# Interface variants of a nanobody against interleukin-1 alpha

The target was interleukin-1 alpha from Macaca fascicularis: SAPFSFLSNMTYHFIRIIKHEFILNDTLNQTIIRANDQYLTAAAIHNLDEAVKFDMGAYTSSKDDTKVPVILRISKTQLYVSAQDEDQPVLLKEMPEIPKTITGSETNFLFFWETHGTKNYFISVAHPNLFIATKHDNWVCLAKGLPSITDFQILENQA

The starting nanobody, numbered sequentially rather than by an antibody scheme, was: EVQLVESGGGLVQAGGSLRLSCAASGFTVSISAMDWYRQAPGKQRVVVASIFGGTVIDYSNSVKGRFTISRDNAKNTVYLQMNSLKPEDTAVYYCAATVYTPTGGNPLYWGQGTQVTVSS

Predicted structure:
């Protein structure tokens, strides 16, 4: 796991929700869905109603304006994606509201959103060598890369 | 004090181009969420493009491929490059910003708007 020193150096401040009700598909055309109350999985689905829809909340830090730290919430809920250690599933954790300030161990809720063309990556702020990832027959986890899939397409309501 | 000053609007023939600018003061563009909205006559004000942290958040479907939002951090300015303009793009265009404050709230600020008129 990452050294605790990464957790103590940065303060992140909430700006606003920047994306609403989007779906994540991996490069095998699997969609992120609920596995249960605590975990997410990826599956080929017939019905988009099965897909988790996320809201993306943006944060900023006065020390680094080159990154886009984000929180991922399940839309119309107060469940937030939280990092754990490498190869452990991400957790859905309840909070009463989006935190206005994130420091320390709360950085488990933050991911750097990076884009390259249509590919999207979510790098754990708490574990900066680990990405949100999908894997065949497994829950959504943190991984360094292959064999886990770390690039996603964001699918949004067409308006 | 926070100010957003739009410029670059005007009358243009269909198929033409305009570049809108939004000069910001009193806050830092690079750590703020910046939006371009437009309001056509008799319609609601709607977002057309957004940018945060150097990353384009989204474009409305009606402008994708034709409009480009960008920023110049050194000038604390946001731009909207509008190409292949159509009469349907006729609107007042507004710059808006969600600005972090230490006391909370993160207020939304608006510019005065700049008129864009596209003739057939």
């Amino acid at each position: 796991s990452a050294p605790f020193s990464f957790l103590s150096n940065m303060t992140y401040h909430f700006i606003r929700i920047i994306k609403h009700e989007f779906i994540l598909n991996d490069t095998l055309n699997q969609t992120i869905i609920r596995a249960n109350d605590q975990y997410l999985t990826a599956a080929a689905i017939h019905n988009l109603d099965e897909a988790v829809k996320f809201d993306m909340g943006a944060y900023t830090s006065s020390k680094d304006d080159t990154k886009v730290p984000v929180i991922l919430r399940i839309s119309k809920t107060q469940l937030y994606v939280s990092a754990q250690d490498e190869d452990q599933p991400v957790l859905l954790k309840e909070m009463p509201e989006i935190p206005k300030t994130i420091t320390g161990s709360e950085t488990n809720f933050l991911f750097f959103w990076e884009t390259h063309g249509t590919k999207n990556y979510f790098i754990s702020v708490a574990h900066p060598n680990l990405f949100i990832a999908t894997k065949h027959d497994n829950w959504v986890c943190l991984a360094k890369g292959l064999p886990s899939i770390t690039d996603f397409q964001i699918l949004e309501n067409q308006a | 004090e926070v100010q957003l000053v739009e410029s670059g609007g005007g009358l243009v023939q269909a198929g033409g181009s305009l570049r809108l600018s939004c000069a910001a003061s009193g806050f830092t563009v690079s750590i703020s969420a910046m939006d371009w909205y437009r309001q056509a006559p008799g319609k609601q004000r709607v977002v057309v493009a957004s940018i945060f942290g150097g990353t384009v958040i989204d474009y409305s479907n009606s402008v994708k491929g034709r409009f480009t939002i960008s920023r110049d951090n050194a000038k604390n300015t946001v731009y909207l490059q509008m190409n292949s303009l159509k009469p349907e793009d006729t609107a007042v265009y507004y710059c808006a910003a969600t600005v972090y404050t230490p006391t909370g709230g993160n207020p939304l600020y608006w510019g005065q708007g700049t008129q864009v008129t596209v003739s057939s």

All structures and changes in binding were predicted by computation, and none was checked experimentally.

## 1. S30N and T98M

Binder S30, in CDR1, hydrogen-bonded to target D65, while T98, in CDR3, lay against target I15 and R16 and hydrogen-bonded to the arginine. With S30N and T98M, predicted affinity was lower than for the starting design, which remained the running best.

N30 kept the bond to D65, and M98 kept the packing but not the bond to R16. Loss of the threonine hydroxyl was a plausible cause, although the mutations were not separated.

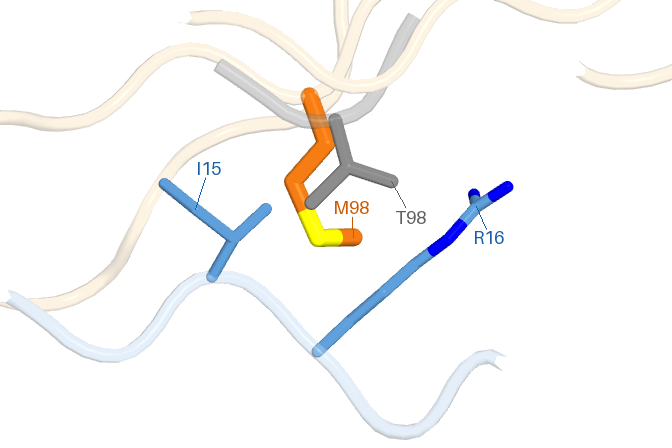
T98M beside target I15 and R16, with the old side chain gray, the new one orange and target residues blue. Only one of the repeated predictions is pictured each time, with dashes for its possible hydrogen bonds; the text counts only contacts that most of the models share.

## 2. S30R, I57M and T98H

S30R and T98H replaced the same binder residues, and I57M replaced a CDR2 isoleucine that touched target I18 and made a backbone hydrogen bond to K19. The variant scored far below the running best.

It could not be placed reliably on the target, so its contacts were unknown. Histidine may have fitted poorly in the space that threonine occupied beside target R16.

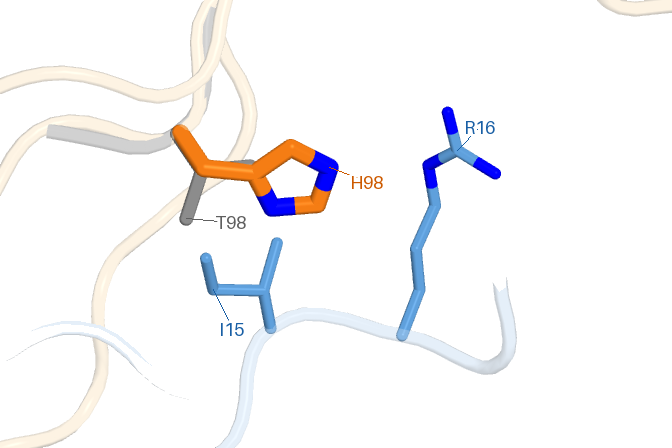
T98H near target I15 and R16, with the old binder superimposed on the new pose.

## 3. D35Q and F52Y

D35Q neutralized the binder aspartate that formed a salt bridge with target R16. F52Y added a hydroxyl to a CDR2 ring resting on target I15, A58 and V68. The pair was predicted to bind much worse than the running best.

No dependable complex emerged. Either losing the charge pair or putting a polar group in a hydrophobic patch could have been responsible.

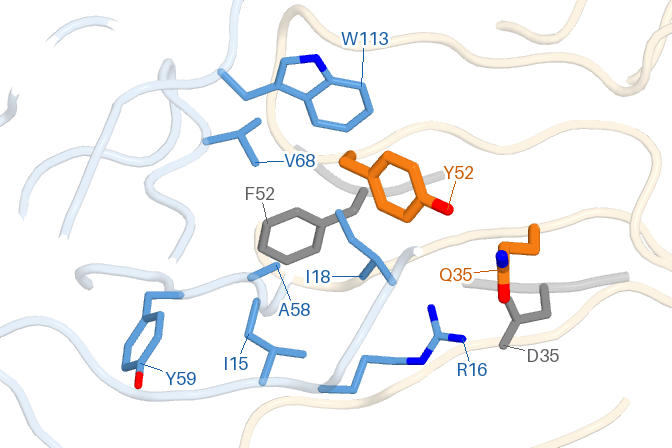
F52Y and D35Q with target residues including I15, R16, A58 and V68.

## 4. F52M, I57L and N106V

F52M and I57L altered the binder's contacts with target I15, A58, V68 and I18. N106V removed a CDR3 amide that hydrogen-bonded to the target backbone at F14 and I15. Predicted affinity was far lower than for the running best.

The binding geometry was too uncertain for contacts to explain the loss or assign it to one mutation.

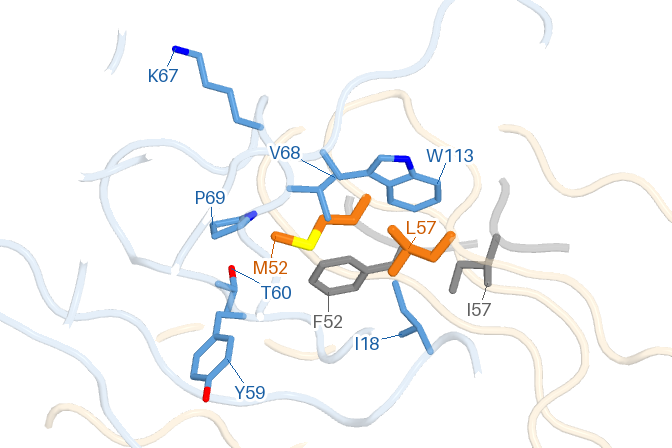
F52M and I57L with target residues including I18, Y59, V68 and W113.

## 5. S30R, I31Y and N106I

S30R and I31Y enlarged binder residues that contacted target D65, and N106I replaced the asparagine bonded to the backbone of target F14 and I15. This combination scored far below the starting design, still the running best.

The nanobody had no well-defined placement. Crowding in CDR1 and the loss of polar bonding in CDR3 were both possible causes.

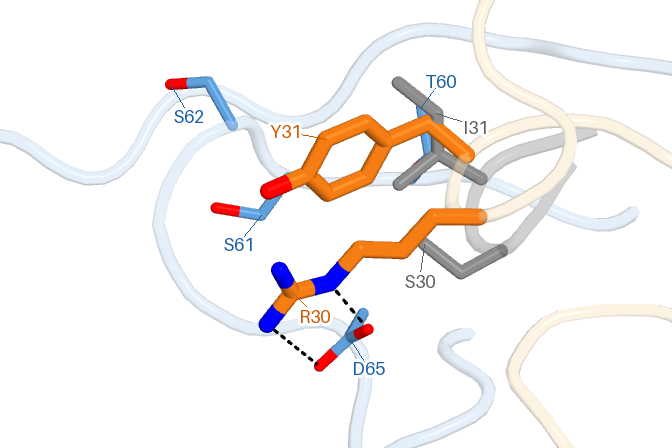
I31Y and S30R beside target T60, S61, S62 and D65.

## 6. Y100W

Binder Y100, in CDR3, lay against target H13 and hydrogen-bonded to it. With Y100W alone, the modelled interface improved, and the variant became the running best.

W100 gave up the hydrogen bond but covered both H13 and I15, while binder F52 gained contact with target Y59 and T60. A broad aromatic surface appeared to suit this part of the target strand better than a hydroxyl did.

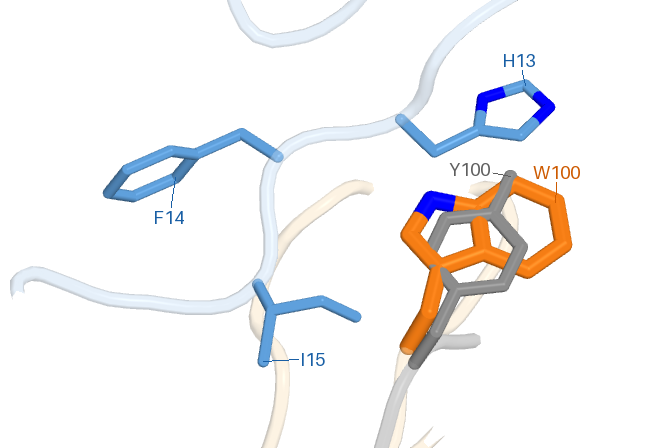
Y100W beside target H13, F14 and I15.

## 7. F52M, D58S and T98D

F52M replaced the binder ring now touching target I15, A58, Y59, T60 and V68. D58S removed a negative charge near target E156, and T98D put one in place of the threonine against target I15 and R16. The variant was predicted to bind far worse than the running best.

No reliable complex was obtained. Any benefit from better charge matching was apparently outweighed.

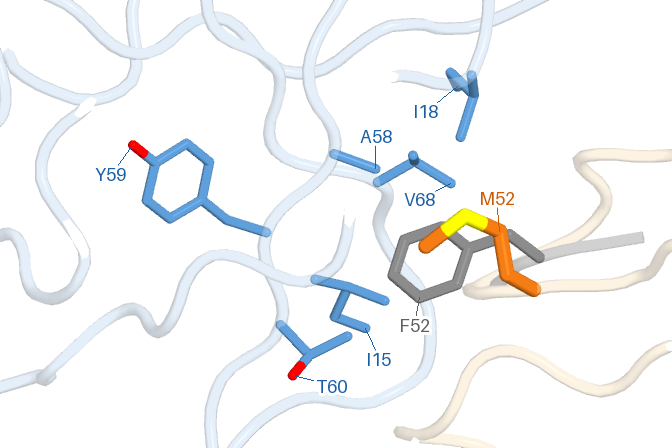
F52M among target I15, I18, A58, Y59, T60 and V68.

## 8. D58K

Binder D58 sat close to the similarly charged target E156, and D58K reversed its charge. On its own, this mutation scored far below the running best.

The predicted placement was unreliable, so contacts offered no explanation. Simple electrostatics would have favored lysine, which suggested that nearby like charges were a poor guide to what this position needed.

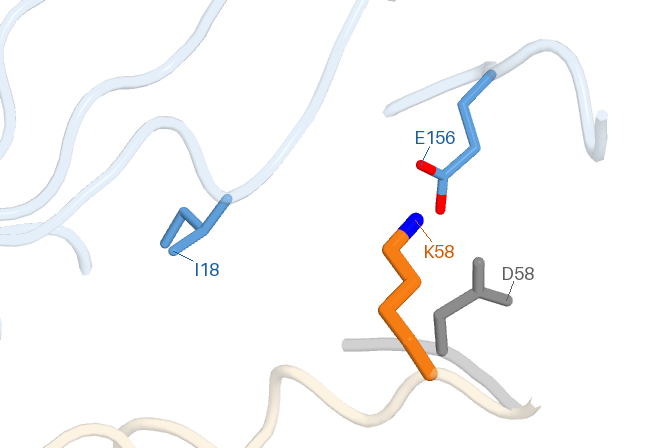
D58K near target I18 and E156, with the old binder overlaid on the new pose.

## 9. I57L and N106V

I57L changed the binder residue contacting target I18 and K19, and N106V removed the amide bonded to the backbone of target F14 and I15. The modelled interface deteriorated relative to the running best.

L57 kept its contacts and also reached target W113, whereas V106 merely rested on I15. Binder F52 lost contact with target I15, Y59 and T60. The missing hydrogen bonds and looser F52 packing may both have contributed in this background.

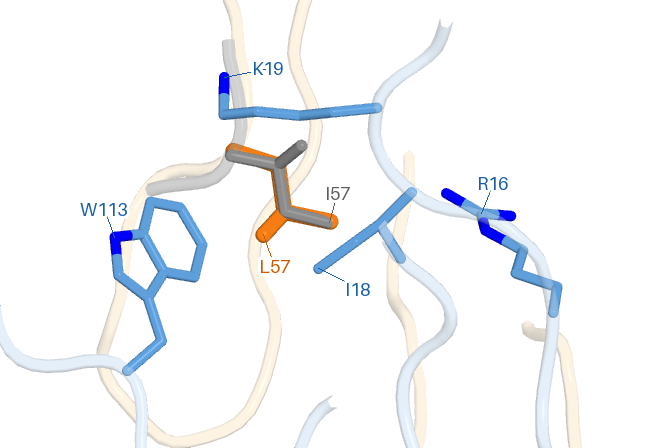
I57L with target R16, I18, K19 and W113.

## 10. A33I and T103S

A33I enlarged a CDR1 alanine that lay against target R16, and T103S trimmed a CDR3 residue that only grazed target K100. Predicted affinity was higher, and both mutations joined Y100W in the running best.

I33 spanned target I15 and R16, while S103 stayed peripheral. Binder I31 gained a backbone hydrogen bond to target T60, and framework R71 bonded to the backbone of target D65, although binder W100 left I15. Better hydrophobic filling by I33 seemed the likelier cause, but it was not tested alone.

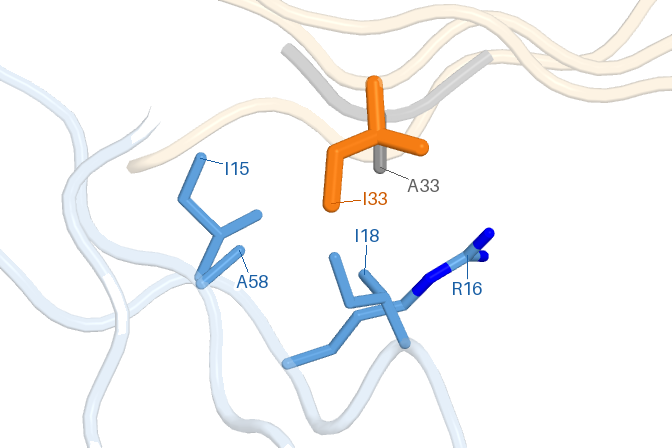
A33I with target I15, R16, I18 and A58.

## 11. I57L, T101E and G105D

I57L again altered the binder's contact with target I18 and K19. T101E and G105D placed acids at CDR3 positions with no persistent target contact. The variant scored slightly above the running best and replaced it.

L57 touched target I18 and W113 but lacked the backbone bond to K19, and neither acid found a steady partner. The small gain could have reflected either leucine packing or the altered loop charge.

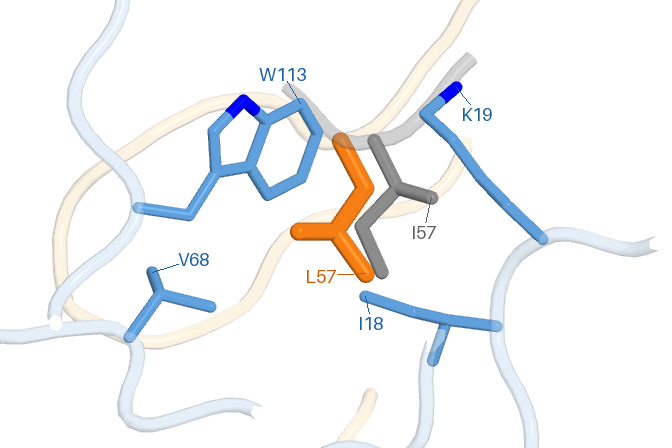
I57L among target I18, K19, V68 and W113.

## 12. T98D

T98D, now alone, replaced the binder threonine that contacted target I15 and hydrogen-bonded to R16. The variant was predicted to bind worse than the running best.

D98 formed a salt bridge with R16 but no longer touched I15. The charge pair probably did not repay the lost packing and the cost of stripping water from a carboxylate beside a hydrophobic residue.

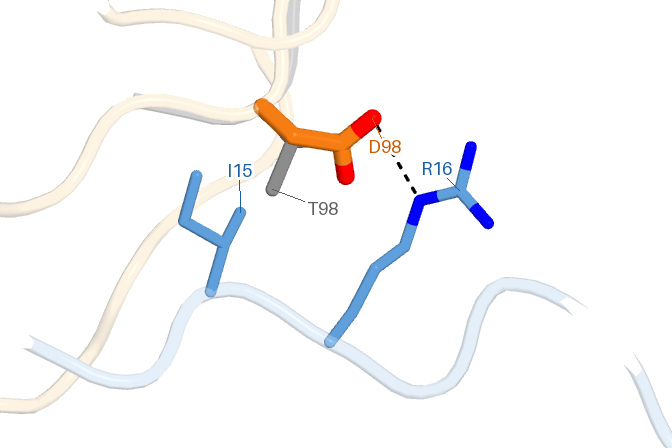
T98D beside target I15 and R16.

## 13. G54H and T55Q

G54H and T55Q enlarged CDR2 residues that only brushed the target, G54 at D65 and T55 at V68 and T115. Predicted affinity was essentially unchanged, and the running best was retained.

Binder H54 hydrogen-bonded to target E114 and the T66 backbone, and Q55 to the backbone of target W113 and T115. These new bonds may simply have replaced equally good ones to water.

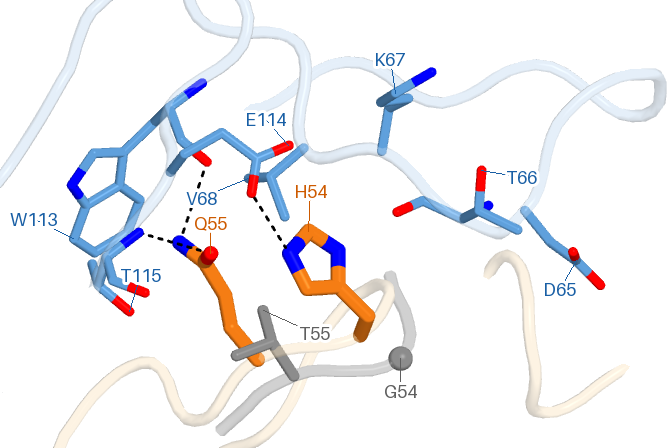
T55Q and G54H with target residues including T66, V68, W113, E114 and T115.

## 14. G53Y

G53Y added a large ring where a binder glycine made only marginal contact with the target loop from D65 to V68. It scored about level with the running best and was not kept.

Y53 hydrogen-bonded to target T60, S61 and the K63 backbone and lay against D65, V68 and P69. Binder S30 and R71, however, lost their bonds to D65, so the gains and losses plausibly cancelled.

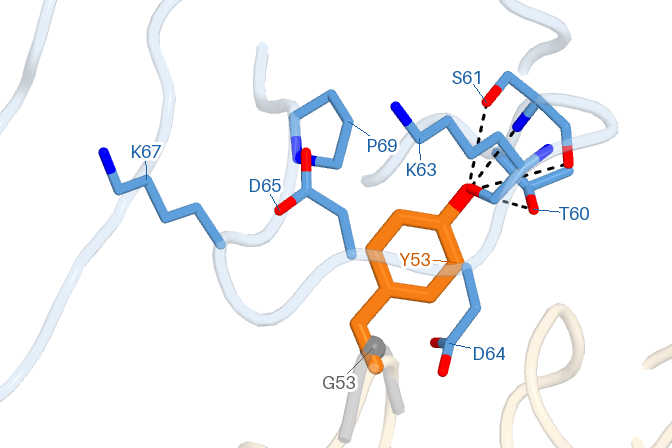
G53Y with target residues including T60, S61, K63, D65 and P69.

## 15. N106F

N106F put an aromatic ring in place of the binder amide bonded to the backbone of target F14 and I15. The modelled interface deteriorated sharply against the running best.

F106 covered target H13, F14 and I15 without those hydrogen bonds, and binder T98 lost both its bond to and its packing against target R16. The bulky ring probably disturbed the seating of CDR3, compounding the loss of the amide.

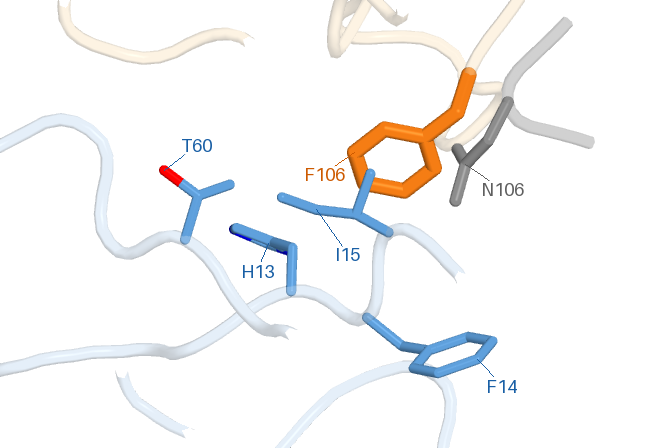
N106F with target H13, F14, I15 and T60.

## 16. F52L, V99T and L108D

F52L shrank the binder residue lying on target I15, Y59, T60 and V68. V99T changed a position without stable target contact, and L108D one at the fringe of target R16. The variant was predicted to bind about as well as the running best, which stayed in place.

L52 retained I15 and V68, while T99 and D108 remained largely unengaged. An aromatic ring at binder position 52 therefore seemed dispensable in this background.

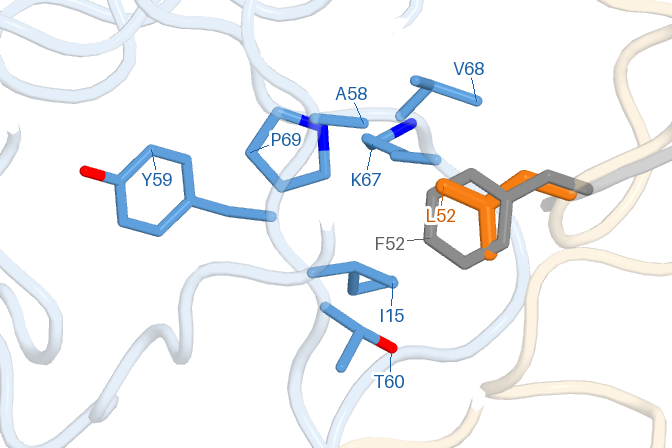
F52L with target residues including I15, Y59, T60 and V68.

## 17. I33L, L57F and T98I

I33L and T98I changed binder residues that both lay against target I15 and R16, with T98 also hydrogen-bonding to R16. L57F enlarged the residue on target I18 and W113. Predicted affinity was much lower than for the running best.

Each new side chain kept its packing partners, but I98 could not bond to R16, and binder F52 lost target I15. The missing hydroxyl and altered side-chain shapes may have acted together.

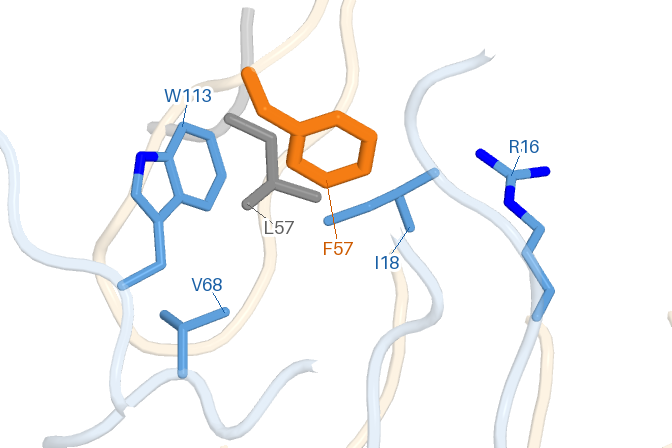
L57F with target R16, I18, V68 and W113.

## 18. F52M, P102E and N106V

F52M replaced the binder ring on target I15, Y59, T60 and V68, and P102E a proline with no lasting contact. N106V removed the hydrogen bonds to the backbone of target F14 and I15. The variant scored about the same as the running best and was not carried forward.

M52 touched T60 and V68, V106 touched I15, and E102 found no steady partner. F52M and N106V had both appeared in variant 4, so the mutations adopted since then, or P102E, may have made the interface more tolerant.

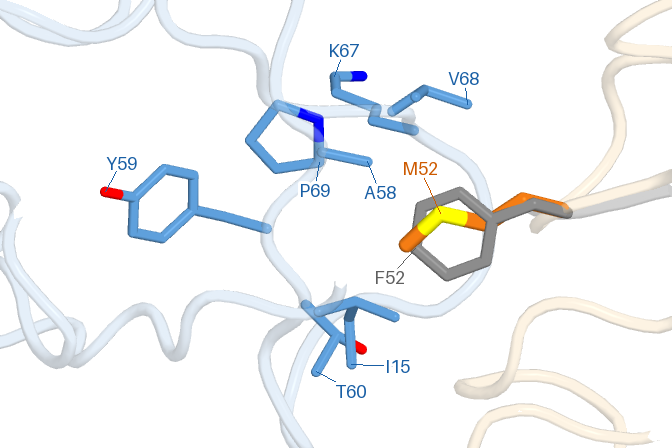
F52M with target residues including I15, T60 and V68.

## 19. I31Y, I33Q and L108D

I31Y changed a binder residue with a backbone hydrogen bond to target T60. I33Q made the residue against target I15 and R16 polar, and L108D replaced a leucine that scarcely reached R16. The variant was predicted to bind far worse than the running best.

Y31 added contacts with target S62 and D65, and D108 formed a salt bridge with R16, but Q33 lost I15. Because L108D had been tolerated in variant 16, the polar Q33 or the bulky Y31 was the more likely cause.

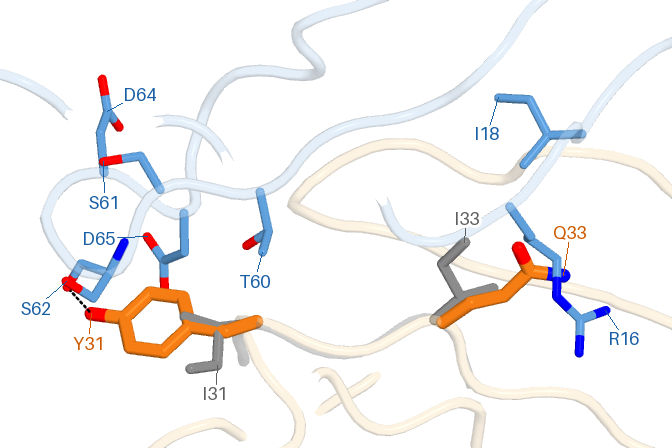
I31Y and I33Q with target residues including R16, T60, S62 and D65.

## The best design and what the predictions favor

Variant 11 was the best overall and scored far above the starting design, with a confidently predicted interface. It carried A33I, I57L, Y100W, T101E, T103S and G105D, giving the sequence: EVQLVESGGGLVQAGGSLRLSCAASGFTVSISIMDWYRQAPGKQRVVVASIFGGTVLDYSNSVKGRFTISRDNAKNTVYLQMNSLKPEDTAVYYCAATVWEPSGDNPLYWGQGTQVTVSS

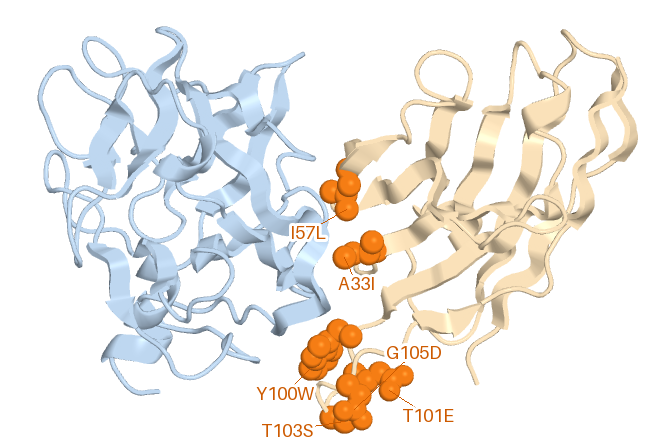
The final complex, with the target pale blue, the binder pale orange and side chains that differ from the start as orange spheres.

The predictions favor a binder that surrounds target I15 and R16 with both hydrophobic and polar groups. In the best design, binder I33 covered both residues, D35 paired with the arginine, and T98 combined packing with a hydrogen bond. Every variant that replaced T98 scored lower, though only aspartate was tested alone. Along the same target strand, the predictions favor tryptophan over tyrosine at binder position 100, against H13. They also favor a compact residue at 106, where asparagine bonded to the target backbone and valine was tolerated in only one combination.

In CDR2, the modelled interface rests on hydrophobic side chains at 52, facing target V68 and its neighbors, and at 57, facing target I18 and W113. Phenylalanine and leucine filled these roles, with leucine or methionine accepted at 52 in later variants. Binder S30, I31 and R71 held the target around T60 and D65, while extra hydrogen bonds from positions 53 to 55 brought no predicted gain.

The predictions argue against lysine at binder position 58, aspartate at 98 and phenylalanine at 106. Less certainly, because other mutations accompanied them, they also disfavor glutamine at 33 or 35, tyrosine at 31 or 52, and arginine at 30.